Student: The target is a nitrite reductase/ring-hydroxylating ferredoxin subunit from Actinomycetes.

Its sequence is: MSARIDLGAVEEFEEGVLQVRQVSSRQIGVARWQGKFYALRNICPHQSAPLCAGRLLSGVREGDEVGTIESDDGAPVVTCPWHGWEFHLDSGESLWDPRYRVRAYAVAVENGRVMLEMRR

The starting minibinder is: SEAERRLRRKIRRLGFKSYEGLLEFAKQFGRLRGYDPNTPEFYDWVEAMPKPVLDKLYEFYLRKVRAQ

Co-folded model of the target and the binder:
Amino acid sequence: MSARIDLGAVEEFEEGVLQVRQVSSRQIGVARWQGKFYALRNICPHQSAPLCAGRLLSGVREGDEVGTIESDDGAPVVTCPWHGWEFHLDSGESLWDPRYRVRAYAVAVENGRVMLEMRR
Amino acid sequence: SEAERRLRRKIRRLGFKSYEGLLEFAKQFGRLRGYDPNTPEFYDWVEAMPKPVLDKLYEFYLRKVRAQ
């Protein structure tokens, strides 16, 4: 069973802005991107940088033509402020190296509140 | 520029056979990340990339070559 934690009102979260919340002993970054909410642990797996001090950006994908790189606005990422590692907000997976992953958490909006689901 | 020369030396040391091929895709990625490839800041940014990122960019180049 998951614990559900109230992270605040929807209005507290600005589009395109990553905000950190203290949840128990963990720092969780919460992002609002194109109306959806995401949550990631505030620790980069590379060298433990404060990942959520980084930038929110559209992801990238291989384009329709082989050998092109295109923006993927539906797959947002956070870039680590120290070395530019990028992680998908939905899965926590590194954009470039599948061996690295950040813990991602499910988020839902209930009665105007952003609710974090944490597995125990 | 000095930043460009420094990057070329690093890329050669890392064993990439085509600097120009890698750079082509680094420029594509850089533009998506707000960098102007005609600036030293772009070259510094590419130089700071972890090797796995450079490897992935080079894979795009290799796929393009193989598709031709």
């Amino acid at each position: 069973m998951s614990a559900r934690i109230d992270l605040g009102a929807v209005e507290e979260f600005e589009e395109g802005v990553l905000q950190v919340r203290q949840v128990s002993s963990r720092q969780i970054g919460v992002a609002r991107w194109q109306g959806k909410f995401y949550a990631l642990r505030n620790i980069c797996p590379h060298q433990s940088a404060p990942l959520c001090a980084g930038r929110l950006l559209s992801g990238v994908r291989e384009g329709d033509e082989v050998g092109t790189i295109e923006s993927d606005d539906g797959a947002p990422v956070v870039t680590c402020p120290w070395h530019g590692w990028e992680f998908h907000l939905d899965s926590g997976e590194s954009l470039w190296d599948p061996r690295y992953r950040v813990r991602a958490y499910a988020v839902a909006v209930e009665n105007g509140r952003v609710m974090l689901e944490m597995r125990r | 520029s000095e930043a460009e020369r420094r990057l070329r030396r690093k890329i050669r040391r890392l064993g990439f056979k085509s600097y120009e091929g890698l750079l082509e895709f680094a420029k594509q990625f850089g533009r998506l990340r707000g960098y102007d490839p005609n600036t030293p800041e772009f070259y510094d940014w590419v130089e700071a990339m972890p090797k796995p990122v450079l490897d992935k960019l080079y894979e795009f180049y290799l796929r393009k070559v193989r598709a031709q």

Tutor: Every structure and binding outcome here is predicted from a model of the interface, not measured.

Student: The binder's Pro52 rests on the target's Asp97, and its Phe60 on Glu62, Ile69 and Trp96. Do tryptophan in place of Pro52 and tyrosine in place of Phe60 improve affinity?

Tutor: No, predicted affinity is steady, so the parent sequence stays. Trp52 adds the target's Trp96 and Pro98, while Tyr60 loses Trp96. The two effects may cancel.

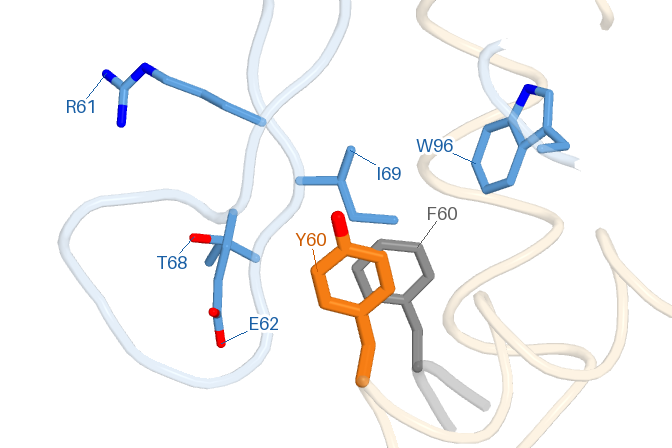
Tyrosine in place of Phe60 near the target's Glu62, Ile69 and Trp96, with the old side chain gray, the new one orange and target residues blue. These views use one predicted model apiece and draw its polar contacts as dashes; the text goes by what most predictions agree on, which may be fewer bonds.

Student: The binder's Arg63 forms a salt bridge with the target's Glu62. Does binding drop with lysine in place of Arg63?

Tutor: No, it holds steady in the model. Lysine is also positive and keeps the bridge, which may explain it. Arginine stays.

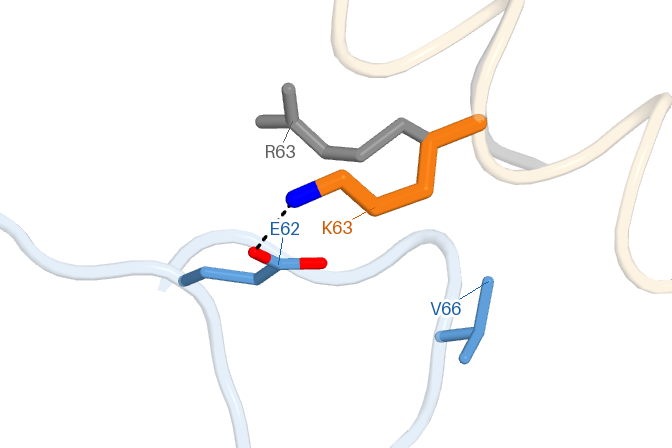
Lysine in place of Arg63, with the target's Glu62 and Val66.

Student: The binder's loop residue Pro50 lies against the target's Trp85. Tighter or looser with glutamate in place of Pro50 and threonine in place of Arg63?

Tutor: Neither is predicted, so neither mutation is kept. Glu50 trades Trp85 for a hydrogen bond to the target's His46, and Thr63 only grazes Glu62 and Val66. The salt bridge seems dispensable, unless the new bond compensates.

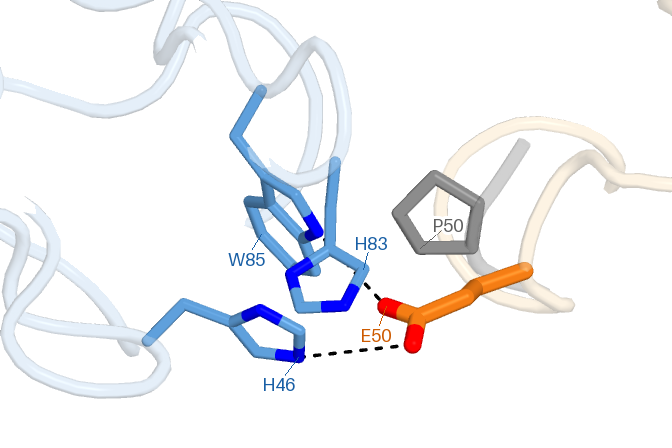
Glutamate in place of Pro50, with the target's His46, His83 and Trp85.

Student: Phe25, in the binder's second helix, sits against the target's Gly67 and Ile69. What would you expect from glutamine in place of Phe25?

Tutor: Probably stronger binding, and this design becomes the parent sequence. Gln25 hardly reaches either residue, so contacts don't explain the gain. Perhaps a flexible polar side chain suits the edge of that target loop better than a ring.

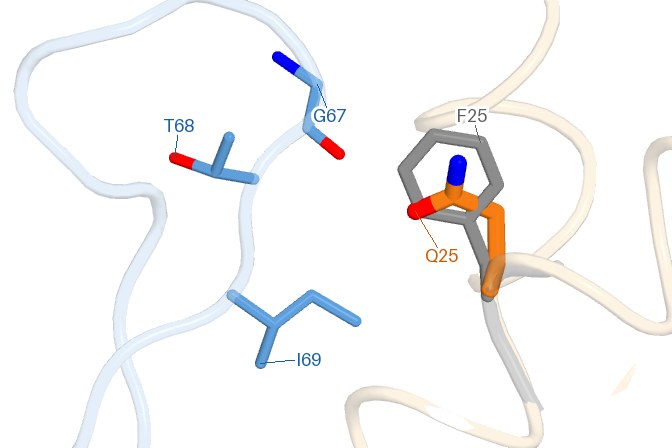
Glutamine in place of Phe25, with the target's Gly67, Thr68 and Ile69.

Student: The binder's Leu32 touches the target's Ile69 and Glu70, and Pro50 still meets Trp85. How well does it bind with isoleucine in place of Leu32 and leucine in place of Pro50?

Tutor: Probably far less well, and both are discarded. The model finds no reliable bound arrangement. Isoleucine's branching may suit the helix poorly, or leucine the loop, but the two can't be separated.

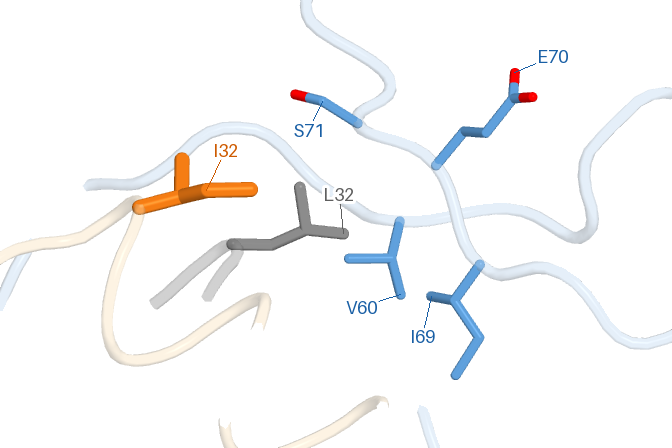
Isoleucine in place of Leu32, laid onto the earlier design's pose, with the target's Val60, Ile69, Glu70 and Ser71.

Student: Leu57, in the binder's fourth helix, contacts the target's Trp96. Does tryptophan in place of Leu57 improve affinity?

Tutor: No, predicted affinity drops, so leucine stays. Trp57 still meets Trp96, and the binder's Phe29 picks up the target's Ile69. The large ring finds no new partner and may crowd the site.

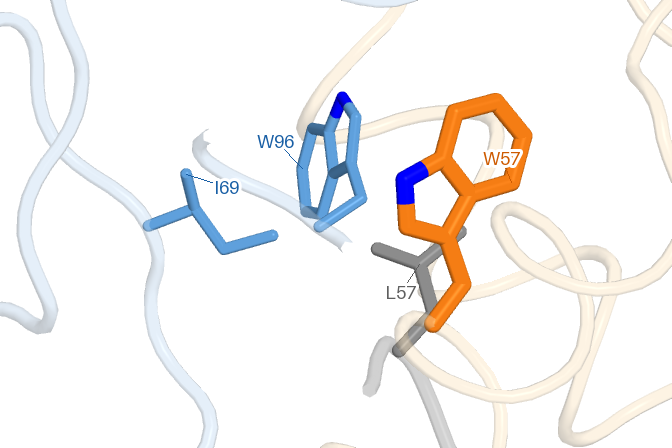
Tryptophan in place of Leu57, with the target's Ile69 and Trp96.

Student: The binder's Gln28 leans on the target's Ile69 and hydrogen-bonds to its backbone. With phenylalanine in place of Gln28, does binding drop?

Tutor: Yes, it drops in the model, and the mutation is rejected. Phe28 still touches Ile69 but cannot make the hydrogen bond. That loss, or the ring's bulk, could be responsible.

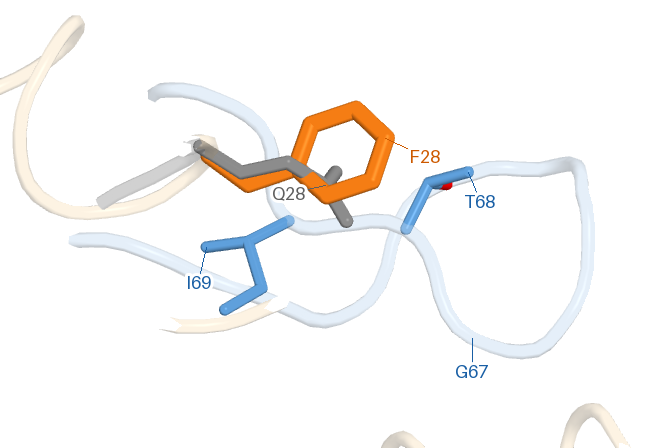
Phenylalanine in place of Gln28, with the target's Gly67, Thr68 and Ile69.

Student: Tighter or looser with phenylalanine in place of Leu32, which touches the target's Ile69 and Glu70?

Tutor: Neither, by the prediction, so leucine stays. Phe32 keeps both contacts and adds the target's Val60 and Ser71. There seems to be room here, but no reward for filling it.

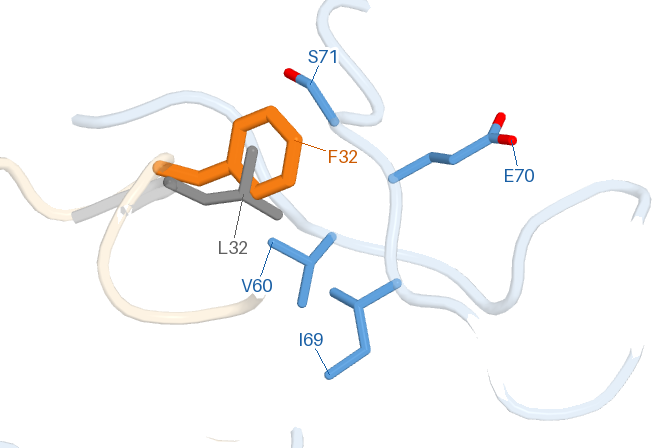
Phenylalanine in place of Leu32, with the target's Val60, Ile69, Glu70 and Ser71.

Student: The binder's Gln28 has its bond to the target's Ile69, and Phe60 now covers Glu62, Gly67 and Ile69. What would you expect from asparagine in place of Gln28 and isoleucine in place of Phe60?

Tutor: Probably much stronger binding, making this the parent sequence. Asn28 touches Ile69 without the hydrogen bond, and Ile60 keeps the same partners. Elsewhere, the binder's Gln25 gains a hydrogen bond to the backbone of the target's Gly67, and its Ala48 a backbone bond to Trp85. Its Phe29 shifts from the target's Trp96 to Leu95. Smaller side chains may let the binder settle better, though neither mutation can take the credit alone.

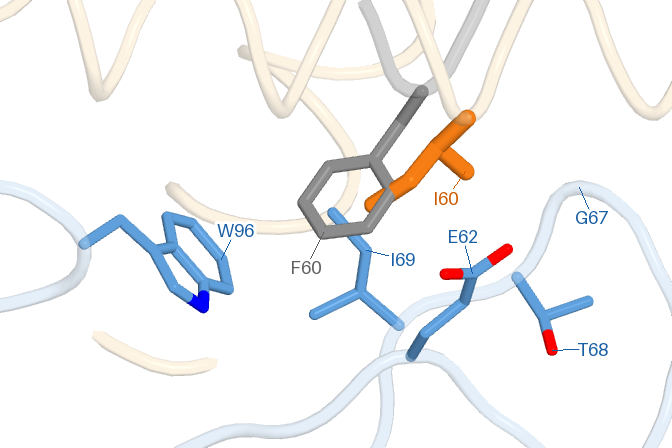
Isoleucine in place of Phe60, with the target's Glu62, Gly67, Ile69 and Trp96.

Student: The binder's Pro50 now touches the target's Trp85 and Asp97. How well does it bind with tryptophan in place of Pro50?

Tutor: Probably far less well, so proline stays. Trp50 keeps both partners and adds the target's Tyr100, while the binder's Pro52 loses Arg99. Since glutamate was tolerated in an earlier pair, the trouble may be hydrophobic bulk more than the loss of proline.

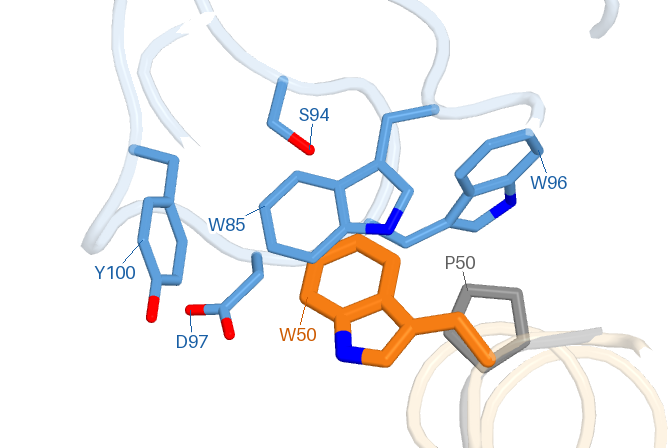
Tryptophan in place of Pro50, with the old binder laid onto the new pose, near the target's Trp85, Asp97 and Tyr100.

Student: The binder's Phe29 nestles against the target's Val60, Glu86 and Leu95. Does leucine in place of Phe29 improve affinity?

Tutor: No, predicted affinity drops sharply, and phenylalanine stays. Leu29 touches the target's Val60 and Trp96 but misses Glu86 and Leu95, and the binder's Ala48 loses its backbone bond. The ring probably fills this patch and positions the rest of the interface.

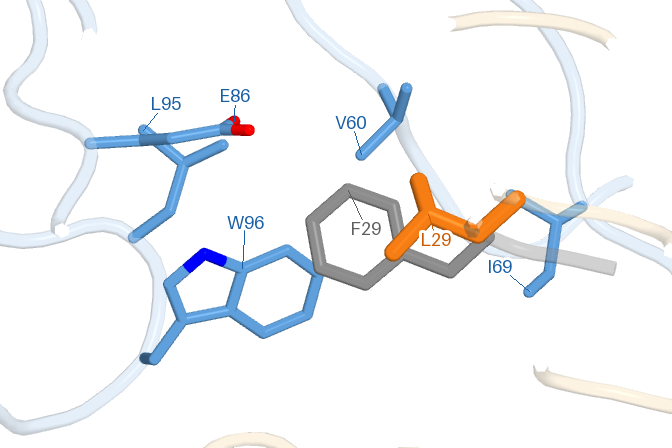
Leucine in place of Phe29, with the target's Val60, Glu86, Leu95 and Trp96.

Student: Ala48, in the binder's third helix, touches the target's His83 besides bonding to Trp85. Does binding drop with leucine in place of Ala48?

Tutor: Yes, the model has it dropping, so alanine stays. Leu48 still meets His83, but the bond to Trp85 is gone. The longer side chain may hold the backbone too far away.

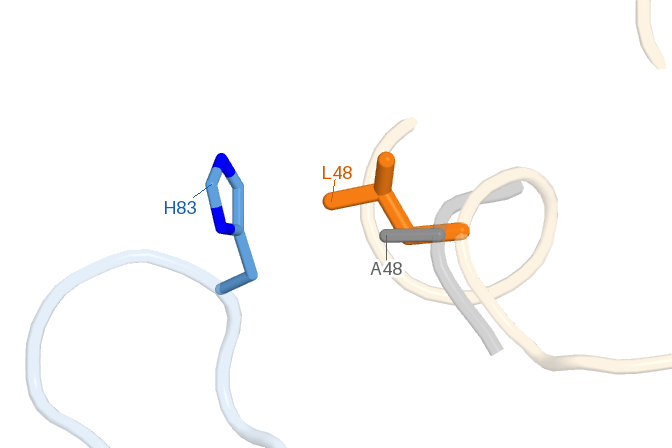
Leucine in place of Ala48, with the target's His83.

Student: The binder's Asn28 touches the target's Ile69, and Leu32 touches Ile69 and Glu70. Tighter or looser with leucine in place of Asn28 and arginine in place of Leu32?

Tutor: Neither, really, in the model, so the parent sequence stands. Leu28 keeps Ile69. Arg32 lies along the target's Val60 and Glu70, hydrogen-bonding to Ser71 and the Ile69 backbone. Those bonds may only repay the cost of pulling a charged group from water.

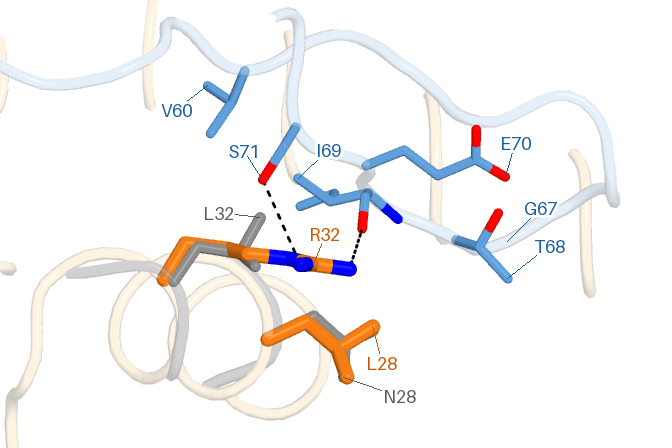
Leucine in place of Asn28 and arginine in place of Leu32, with the target's Val60, Ile69, Glu70 and Ser71.

Student: What would you expect from tyrosine in place of Arg63, the binder residue paired with the target's Glu62?

Tutor: Probably no change in binding, and arginine stays. Tyr63 just brushes the target's Glu62 and Val66, while the binder's Lys56 gains contact with Glu62. Again, this salt bridge seems to add little.

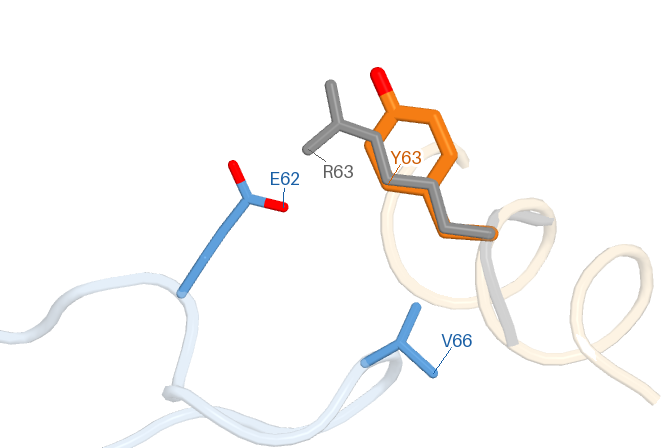
Tyrosine in place of Arg63, with the target's Glu62 and Val66.

Student: The binder's Gln25 bonds to the target's Gly67, and Ala48 meets His83 and Trp85. How well does it bind with glutamate in place of Gln25 and serine in place of Ala48?

Tutor: Probably much less well, and neither is kept. Both hydrogen bonds vanish, leaving only faint contact with Gly67 and His83. Glutamate lacks glutamine's hydrogen-bond donor and brings negative charge near an acidic stretch of the target, but serine may share the blame.

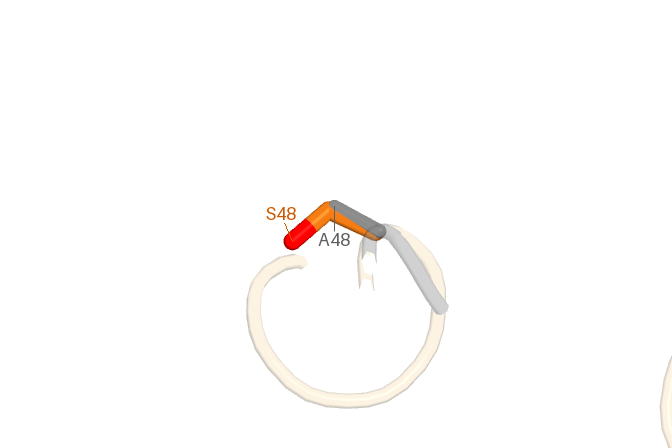
Serine in place of Ala48, with the old binder laid onto the new pose and no target residue close enough to be drawn.

Student: The binder's Arg33 forms a salt bridge with the target's Glu86, lies against Leu57, and makes hydrogen bonds involving the backbone with Arg55 and Ser58. Do glutamate in place of Arg33 and proline in place of Ala48, beside the target's His83 and Trp85, improve affinity?

Tutor: No, predicted affinity falls steeply, so both are dropped. Glu33 keeps only the Arg55 bond and puts a like charge near Glu86. Pro48 loses the Trp85 bond and scarcely reaches His83. Repulsion is a likely contributor, though either mutation could be costly.

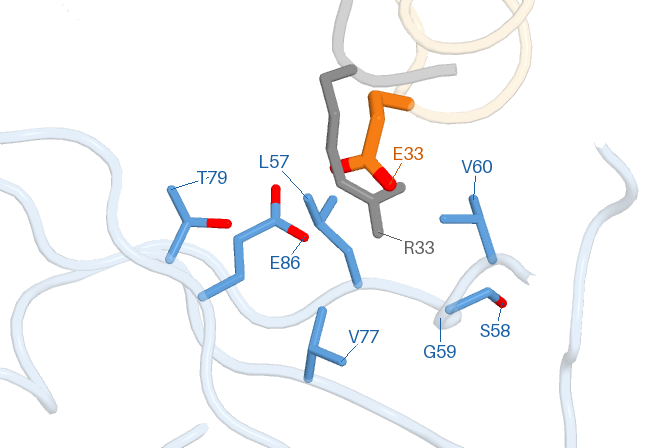
Glutamate in place of Arg33, with the target's Leu57, Ser58 and Glu86.

Student: The binder's Val53 rests on the target's Trp96, and its Leu57 now only skims Ile69 and Trp96. Does binding drop with proline in place of Val53 and phenylalanine in place of Leu57?

Tutor: Yes, it drops heavily in the model, and the parent sequence stands. Both new residues touch Trp96, and Phe57 also meets Ile69. However, the binder's Phe29 loses the target's Leu95, and Ala48 loses its backbone bond. Proline may distort the helix, or the ring may crowd the site, as tryptophan seemed to.

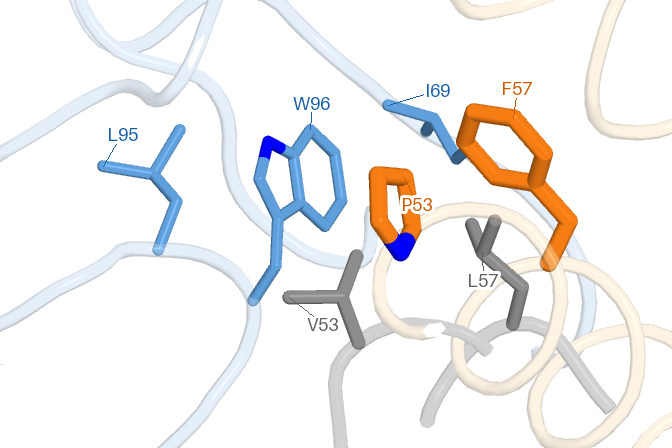
Proline in place of Val53 and phenylalanine in place of Leu57, with the target's Ile69, Leu95 and Trp96.

Student: The binder's Lys64 touches the target's Gly67. Tighter or looser with arginine in place of Lys64?

Tutor: Looser, the model predicts, so lysine stays. Arg64 keeps both the charge and the contact, while the binder's Pro50 loses the target's Asp97. The contacts offer no clear explanation.

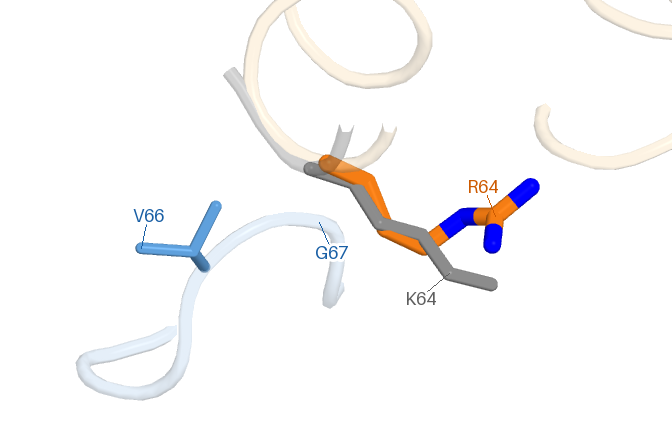
Arginine in place of Lys64, with the target's Val66 and Gly67.

Student: What would you expect from phenylalanine in place of Arg33, which links the binder to the target's Arg55, Leu57, Ser58 and Glu86?

Tutor: Probably much weaker binding, so arginine stays. No trustworthy complex emerges from the model. A ring can supply neither the salt bridge nor side-chain hydrogen bonds, which suggests that arginine is an anchor.

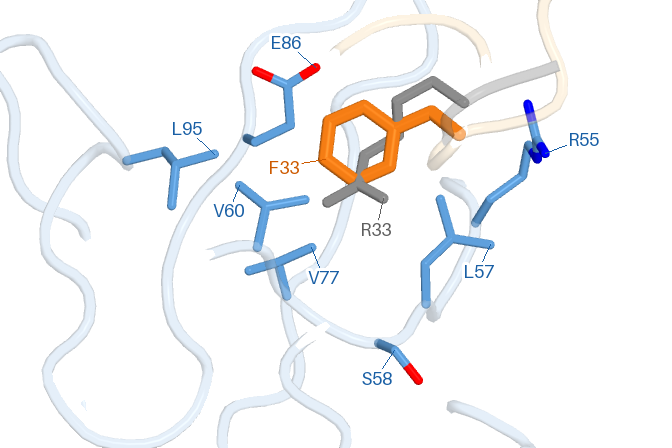
Phenylalanine in place of Arg33, with the target's Arg55, Leu57, Ser58 and Glu86.

Student: Which design comes out best overall?

Tutor: The one with glutamine in place of Phe25, asparagine in place of Gln28 and isoleucine in place of Phe60. It is predicted, with a confidently modelled interface, to bind far better than the start.

Its sequence is: SEAERRLRRKIRRLGFKSYEGLLEQAKNFGRLRGYDPNTPEFYDWVEAMPKPVLDKLYEIYLRKVRAQ

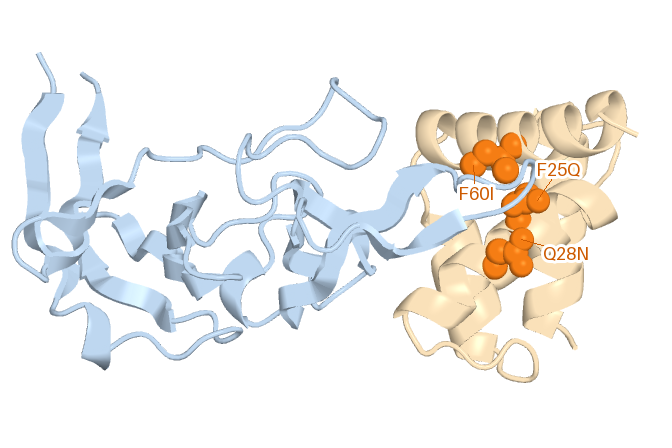
The whole final complex, with the target pale blue, the binder pale orange and the side chains that differ from the start as orange spheres.

Student: What does this target want from a binder?

Tutor: The predictions favor three features in the binder: Arg33 pairing with the target's Glu86, an aromatic Phe29 over Val60 and Leu95, and a small Ala48 whose backbone can bond to Trp85. Around the target's Gly67 and Ile69, they favor a neutral polar Gln25 and the compact pair Asn28 and Ile60. Binder positions 32 and 63 accept varied side chains without predicted gain.

They disfavor large rings at binder positions 28, 50 and 57, leucine at 29 or 48, arginine at 64, and losing Arg33. Glutamate at 25 and proline at 48 or 53 are suspect, though they appear only alongside other mutations. On this surface, a good fit seems to matter more than extra contacts.